Designing a minibinder against a bacterial sulfur relay protein

An arginine, long and positively charged, stands beside a largely nonpolar patch on the target, a bacterial sulfur relay protein of the TusE/DsrC/DsvC family. A 92-residue minibinder meets this site with its first two helices.

Target sequence: MANLGGKEVEVNEGGYVMHPEDWDKAVAGDLAKELGINLTDAHWKVVDYLREQHGQGIEMSIRKLGKSGIVDIKTLYELFPGGPLKYAAKIAGLHRPTSCV

Starting binder sequence: SQRLRNFLEFTGQYLHEEIVKEGQKPSEISREFLRWVAEELVKEPEPREAIFEFLRVVERIYKEAGGNAEENAEEFKRIFLEILREVIKERQ

Computed backbone of the complex, before any changes:
């Protein structure tokens, strides 16, 4: 359990939210703070996109993000430095991407 | 450097999706993406070594993809070096 968004949220050993339904924007804000990321409108577009895709059963992909029209590859790297897909997924309350190391 | 390692890991993941999973030929890789890569590599403290490391990553990806790996890696290198030359010229 971790205190995120003013409540106790179950997380795994990597700090990923165990149950996507426990997520809200306050949880996302605390996760971003832990990563040193200040969430802007551009960040939220990526986070919202990932959660929408997850709800449709679509696997997370750098390529699909780049083709989405919401962000290009350069901007994605700049928004989530050090681990763009995994940090975006973590902040979005989703599982660790299988292709991201 | 850690910055270069992170950059090469990210750009390598993207190229792995394009080349291995989607079967993109060197000519089909986004020129805007390659220009961005070139622009970032020339900013490194040792740009020549950073460029060689990037090209080694690409070479490994084409080997994994199979087929005409050597020809594809050489074509990619030719395309990338042309873009790199343009980026270097623009910085002068």

Nothing here is measured: the structures are computed, and the effect of each substitution is judged from the predicted interface. Each variant is made from and compared with the current lead, which at first is the starting design.

1. What happens on changing binder Asn6 to Asp, in the first helix? Prediction: binding is essentially unchanged. Both side chains rest against Gly82 in a target loop. They are similar in size, and the added negative charge seems to matter little here. The starting design remains the current lead.

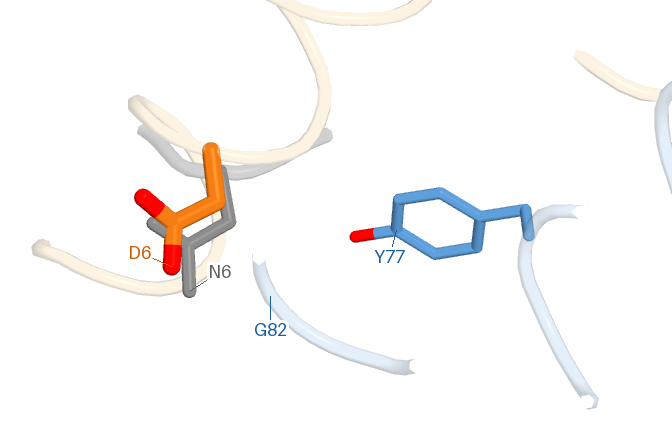
Binder Asn6 to Asp, with the old side chain in gray, the new one in orange, and target Tyr77 and Gly82 in blue. Here and below, any dashes link polar atoms that lie close in one sampled model; the discussion ignores those that don't recur across predictions.

2. How does the design respond to Phe7 to Ile, one position along? Prediction: the variant ranks far worse. The binder's phenylalanine lies against target Tyr77, which isoleucine hardly reaches, and binder Phe10 also loses contact with target Leu76. A shorter, branched side chain apparently cannot replace the broad ring, despite being nonpolar. Phe7 stays.

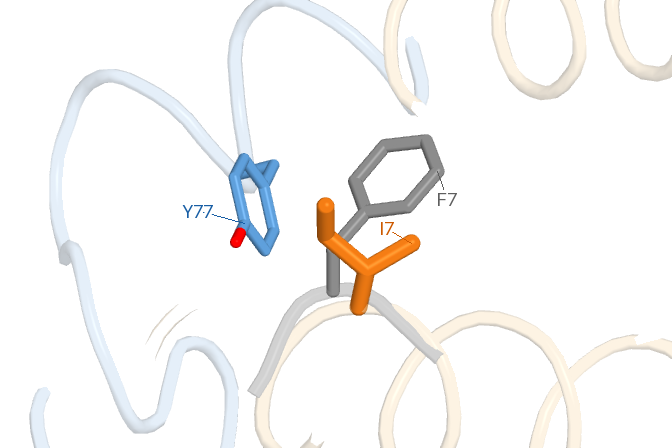
Binder Phe7 to Ile, shown with target Tyr77.

3. What does Trp36 to Met do in the binder's second helix? Prediction: it underperforms in silico by a wide margin. Tryptophan spans target Lys74 and Tyr77, whereas methionine keeps only the lysine. Contacts between binder Phe10 and target Leu76, and between binder Tyr14 and target Arg63, also disappear. The large ring may therefore help seat the first helix as well, and it is retained.

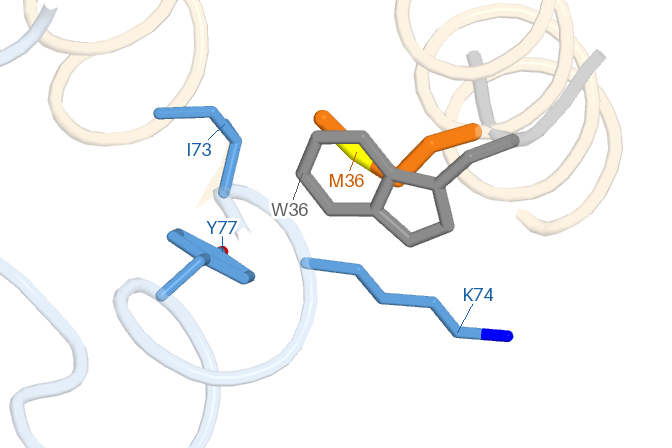
Binder Trp36 to Met, with target Ile73, Lys74 and Tyr77.

4. What follows from Glu18 to Ile, back in the binder's first helix? Prediction: computed binding is improved. Glutamate forms a salt bridge with target Arg63; isoleucine gives that up but still lies against the arginine. Meanwhile binder Glu22 gains a salt bridge to target Lys67, and binder Glu17 loses a hydrogen bond to target Ser61. Arginine has a hydrocarbon stem as well as a charged tip, which may explain why a nonpolar neighbour suits it. This variant becomes the current lead.

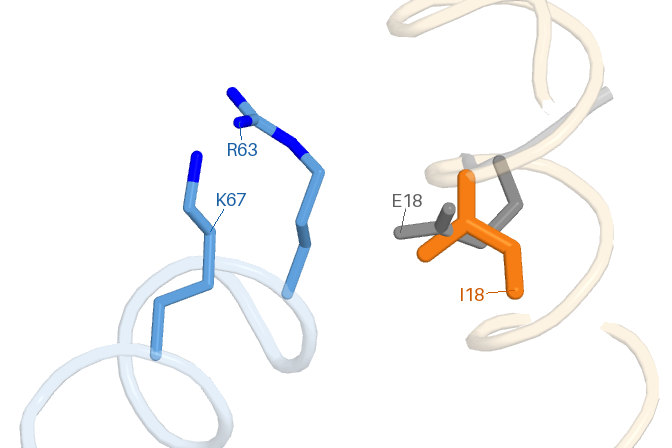
Binder Glu18 to Ile, with target Arg63 and Lys67.

5. How does Tyr14 to Lys fare, a turn earlier in that helix? Prediction: it ranks far worse. In the current lead, the tyrosine nestles among target Ile62, Arg63 and Ile73. The variant cannot be placed reliably on the target, so its contacts are unknown. Removing a ring from the isoleucines and bringing a positive charge near the arginine are both plausible costs. Tyr14 is kept.

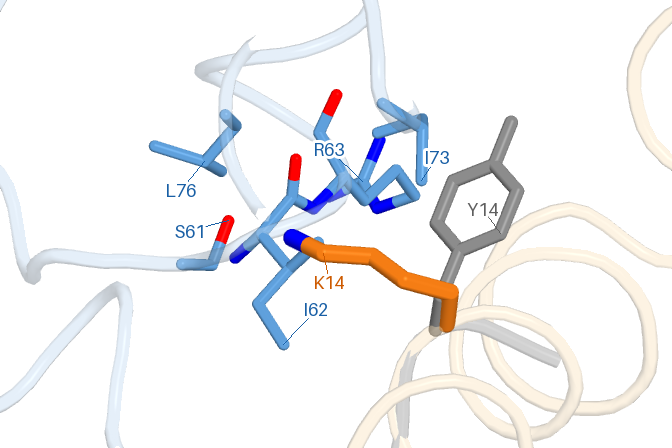
Binder Tyr14 to Lys, overlaid on the earlier design's pose, with target Ile62, Arg63 and Ile73 among the residues drawn.

6. What if the binder takes Glu17 to Gly and Glu22 to Thr together? Prediction: modelled binding is greatly reduced. In the current lead, Glu17 hydrogen-bonds to the backbone of target Ile62 and Arg63, while binder Glu22 pairs with the charges of target Arg63 and Lys67. No dependable arrangement emerges for the variant. Both acids are gone, and glycine can also loosen a helix, but the effects cannot be separated. Neither substitution is adopted.

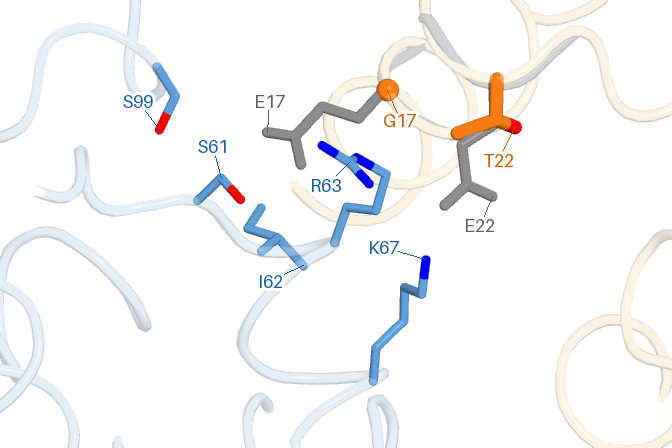
Binder Glu17 to Gly and Glu22 to Thr, placed on the earlier design's pose, with target Ser61, Ile62, Arg63 and Lys67.

7. What comes of pairing Asn6 to His with Phe7 to Ile in the binder? Prediction: the pair underperforms in silico. Histidine settles against target Gly82, which the current lead's asparagine only brushes, but isoleucine again makes scant contact with target Tyr77. Binder Glu17 also loses its hydrogen bond to the backbone of target Ile62. Variant 2 makes isoleucine the likely cause. The drop is smaller this time, but the parent design differs, so histidine cannot be credited. The current lead stands.

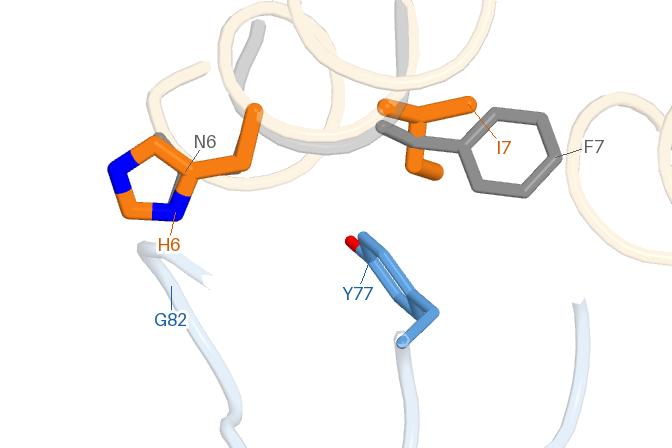
Binder Asn6 to His and Phe7 to Ile, with target Tyr77 and Gly82.

8. What is the effect of Phe10 to Trp in the binder's first helix? Prediction: the design ranks far worse. Phenylalanine sits in a nonpolar pocket formed by target Ile62, Ile73, Leu76, Tyr77 and Pro84. Tryptophan keeps these neighbours except Ile62. Binder Gln13 also loses target Ile62, and binder Tyr14 and Glu17 no longer lie snugly against target Arg63. The bulkier ring probably nudges the helix out of position, and Phe10 stays.

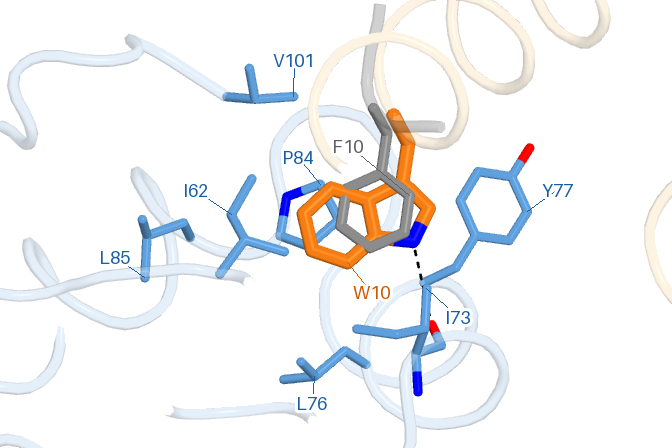
Binder Phe10 to Trp, with target residues including Ile62, Ile73, Leu76, Tyr77 and Pro84.

9. How does the binder do with Phe10 to Leu plus Ile18 to Glu? Prediction: expected binding is sharply reduced. Leucine stays in the pocket but misses target Leu76. The restored glutamate forms salt bridges with target Arg63 and Lys67, while binder Glu22 loses its own to that lysine. Binder Glu17 regains its hydrogen bond to target Ser61, and binder Trp36 picks up target Ile73, so added contacts need not mean a better design. A less well filled pocket and the reversal of variant 4 may both contribute. Both substitutions are dropped.

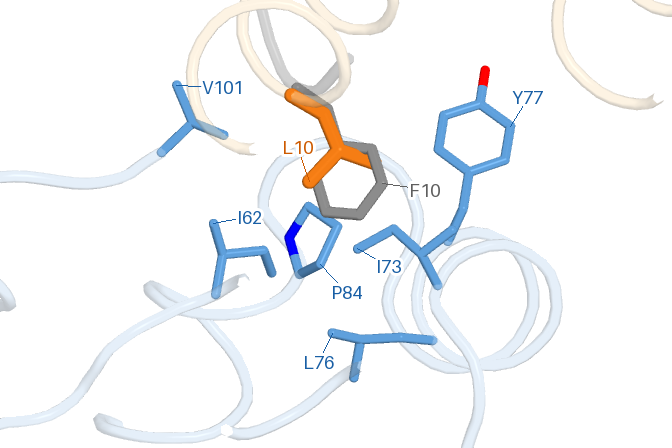
Binder Phe10 to Leu, with target Ile62, Ile73, Leu76, Tyr77 and Pro84.

10. What about Phe33 to Leu in the binder's second helix? Prediction: this variant ranks worse. Phenylalanine presses on target Ile73, whereas leucine only grazes it, and binder Glu17 loses its hydrogen bond to the backbone of target Ile62. The ring's longer reach seems useful here, and Phe33 remains.

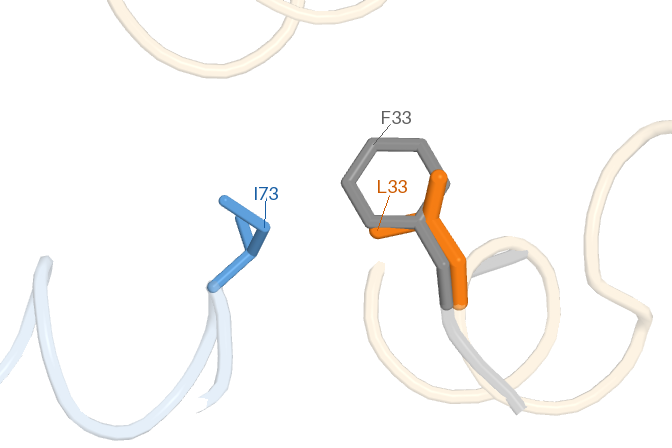
Binder Phe33 to Leu, shown with target Ile73.

11. Where does Phe10 to Tyr leave the binder? Prediction: computed binding is about unchanged. Tyrosine preserves the pocket contacts of phenylalanine and adds a hydrogen bond to the backbone of target Ile73. That bond may simply repay the cost of taking a hydroxyl group out of water. The current lead keeps Phe10.

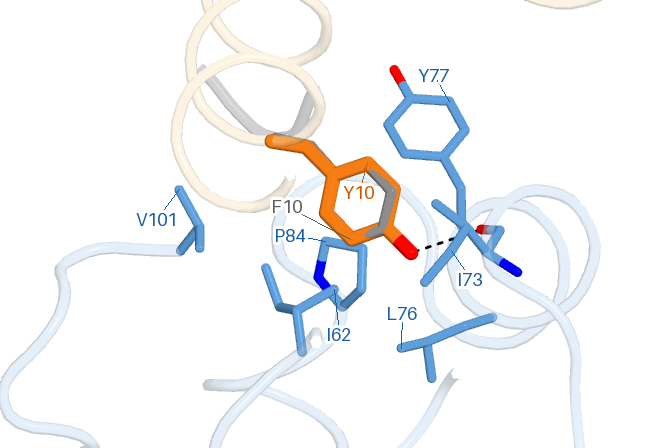
Binder Phe10 to Tyr, with target Ile62, Ile73, Leu76, Tyr77 and Pro84.

12. What results from Phe10 to Met combined with Glu17 to Tyr? Prediction: the binder underperforms heavily in silico. Its position on the target is too uncertain to read contacts from. A flexible chain replaces the ring that fills the pocket, and a bulky ring replaces the acid that holds the backbone of target Ile62 and Arg63. Either could be responsible, and neither is carried forward.

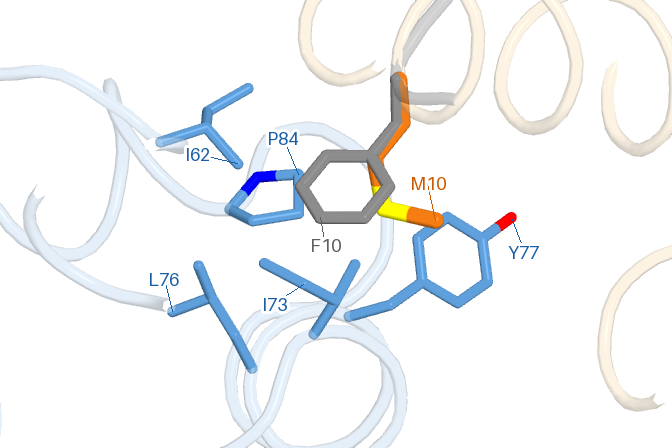
Binder Phe10 to Met, superimposed on the earlier design's pose, with target Ile62, Ile73, Leu76, Tyr77 and Pro84.

13. How does binder Phe10 to His compare with the current lead? Prediction: it ranks far worse. There is no trustworthy placement for this variant, so new contacts cannot explain the result. Histidine is aromatic, but it is smaller and more polar than phenylalanine and probably a poor match for the nonpolar pocket. Tyrosine, by contrast, carries its polar group on a full six-carbon ring. Phe10 is retained.

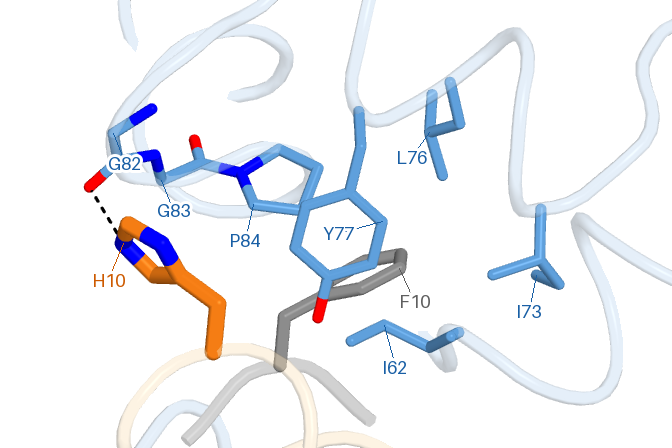
Binder Phe10 to His, with target residues including Ile62, Ile73, Leu76, Tyr77 and Pro84.

14. What do Gln13 to Glu and Glu22 to Lys do in the binder's first helix? Prediction: modelled binding is reduced. Binder position 13 keeps target Ile62 and trades target Ser99 for Val101. At binder position 22, lysine forfeits the salt bridges to target Arg63 and Lys67 and sets a positive charge close to the arginine. Binder Glu17 gains a salt bridge to that arginine and a hydrogen bond to target Ser61, but lets go of the backbone of target Ile62. The charge reversal is a plausible cause, though it is not tested alone. The current lead is kept.

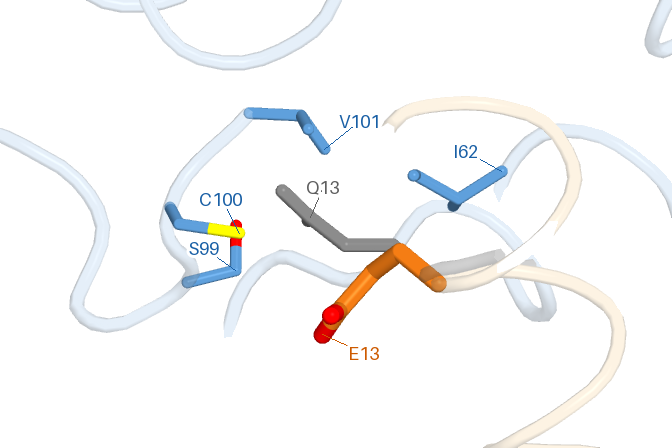
Binder Gln13 to Glu, with target Ile62, Ser99, Cys100 and Val101.

15. What happens with Asn6 to Asp alongside Lys21 to Glu in the same helix? Prediction: the variant outperforms the current lead in silico. Aspartate rests against target Gly82, where asparagine only skims that residue and target Tyr77. Binder Lys21 has no consistent target contact, and its replacement just brushes target Arg63. Swapping a positive charge for a negative one near the arginine may help at a distance. The neutral result of variant 1 fits this reading, but it comes from a different parent, and Lys21 to Glu is never tested alone. Both substitutions enter the current lead.

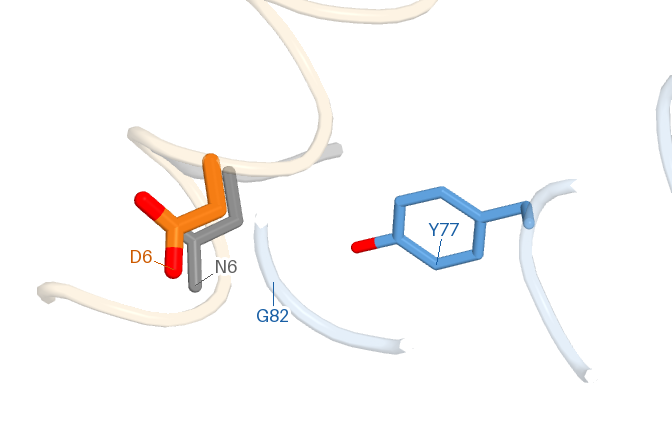
Binder Asn6 to Asp, with target Tyr77 and Gly82.

16. How does the binder respond to Arg3 to Ser with Phe10 to Ile? Prediction: expected binding is greatly reduced. In the current lead, Arg3 has only a glancing contact with target Tyr77, while binder Phe10 fills the pocket. The variant yields no reliable complex. The other results at position 10 suggest that losing the ring is the larger cost, though a contribution from serine cannot be excluded. Neither substitution is kept.

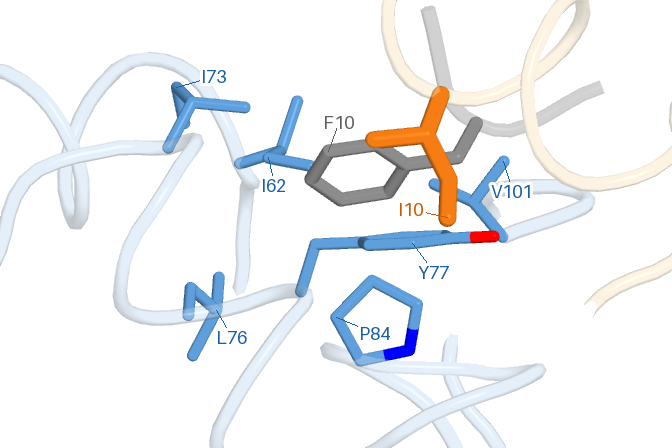
Binder Phe10 to Ile, overlaid on the earlier design's pose, with target Ile62, Ile73, Leu76, Tyr77 and Pro84.

The best design overall is variant 15, which carries Asn6 to Asp, Glu18 to Ile and Lys21 to Glu. It ranks far better than the starting design, and its interface is predicted with confidence.

Final binder sequence: SQRLRDFLEFTGQYLHEIIVEEGQKPSEISREFLRWVAEELVKEPEPREAIFEFLRVVERIYKEAGGNAEENAEEFKRIFLEILREVIKERQ

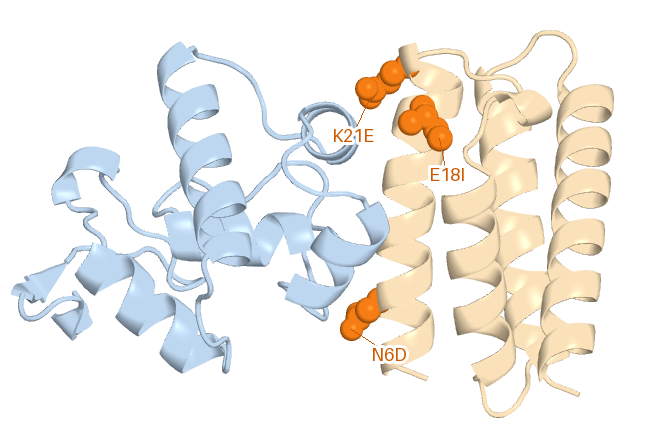
The whole final complex, with the target in pale blue, the binder in pale orange, and the side chains that differ from the start as orange spheres.

What does this target want from a binder? The predictions favor aromatic side chains across its nonpolar patch. Binder position 10 does best with phenylalanine or tyrosine in the pocket lined by target Ile62, Ile73, Leu76, Tyr77 and Pro84. Around it, binder Phe7 and Trp36 cover target Tyr77, binder Phe33 meets target Ile73, and binder Tyr14 reaches from the target's isoleucines to its Arg63.

Near that arginine, the predictions favor a mix of nonpolar contact and negative charge. Isoleucine is preferred to glutamate at binder position 18. In the best design, binder Glu17 hydrogen-bonds to the backbone of target Ile62 and Arg63, binder Glu22 pairs with target Lys67, and binder Glu21 lies nearby, although the evidence for these acids comes only from paired substitutions. Binder position 6 accepts either asparagine or aspartate. The predictions argue against replacing the interface rings with non-aromatic side chains, putting tryptophan or histidine in the pocket, and, more tentatively, removing acids or adding positive charge beside target Arg63.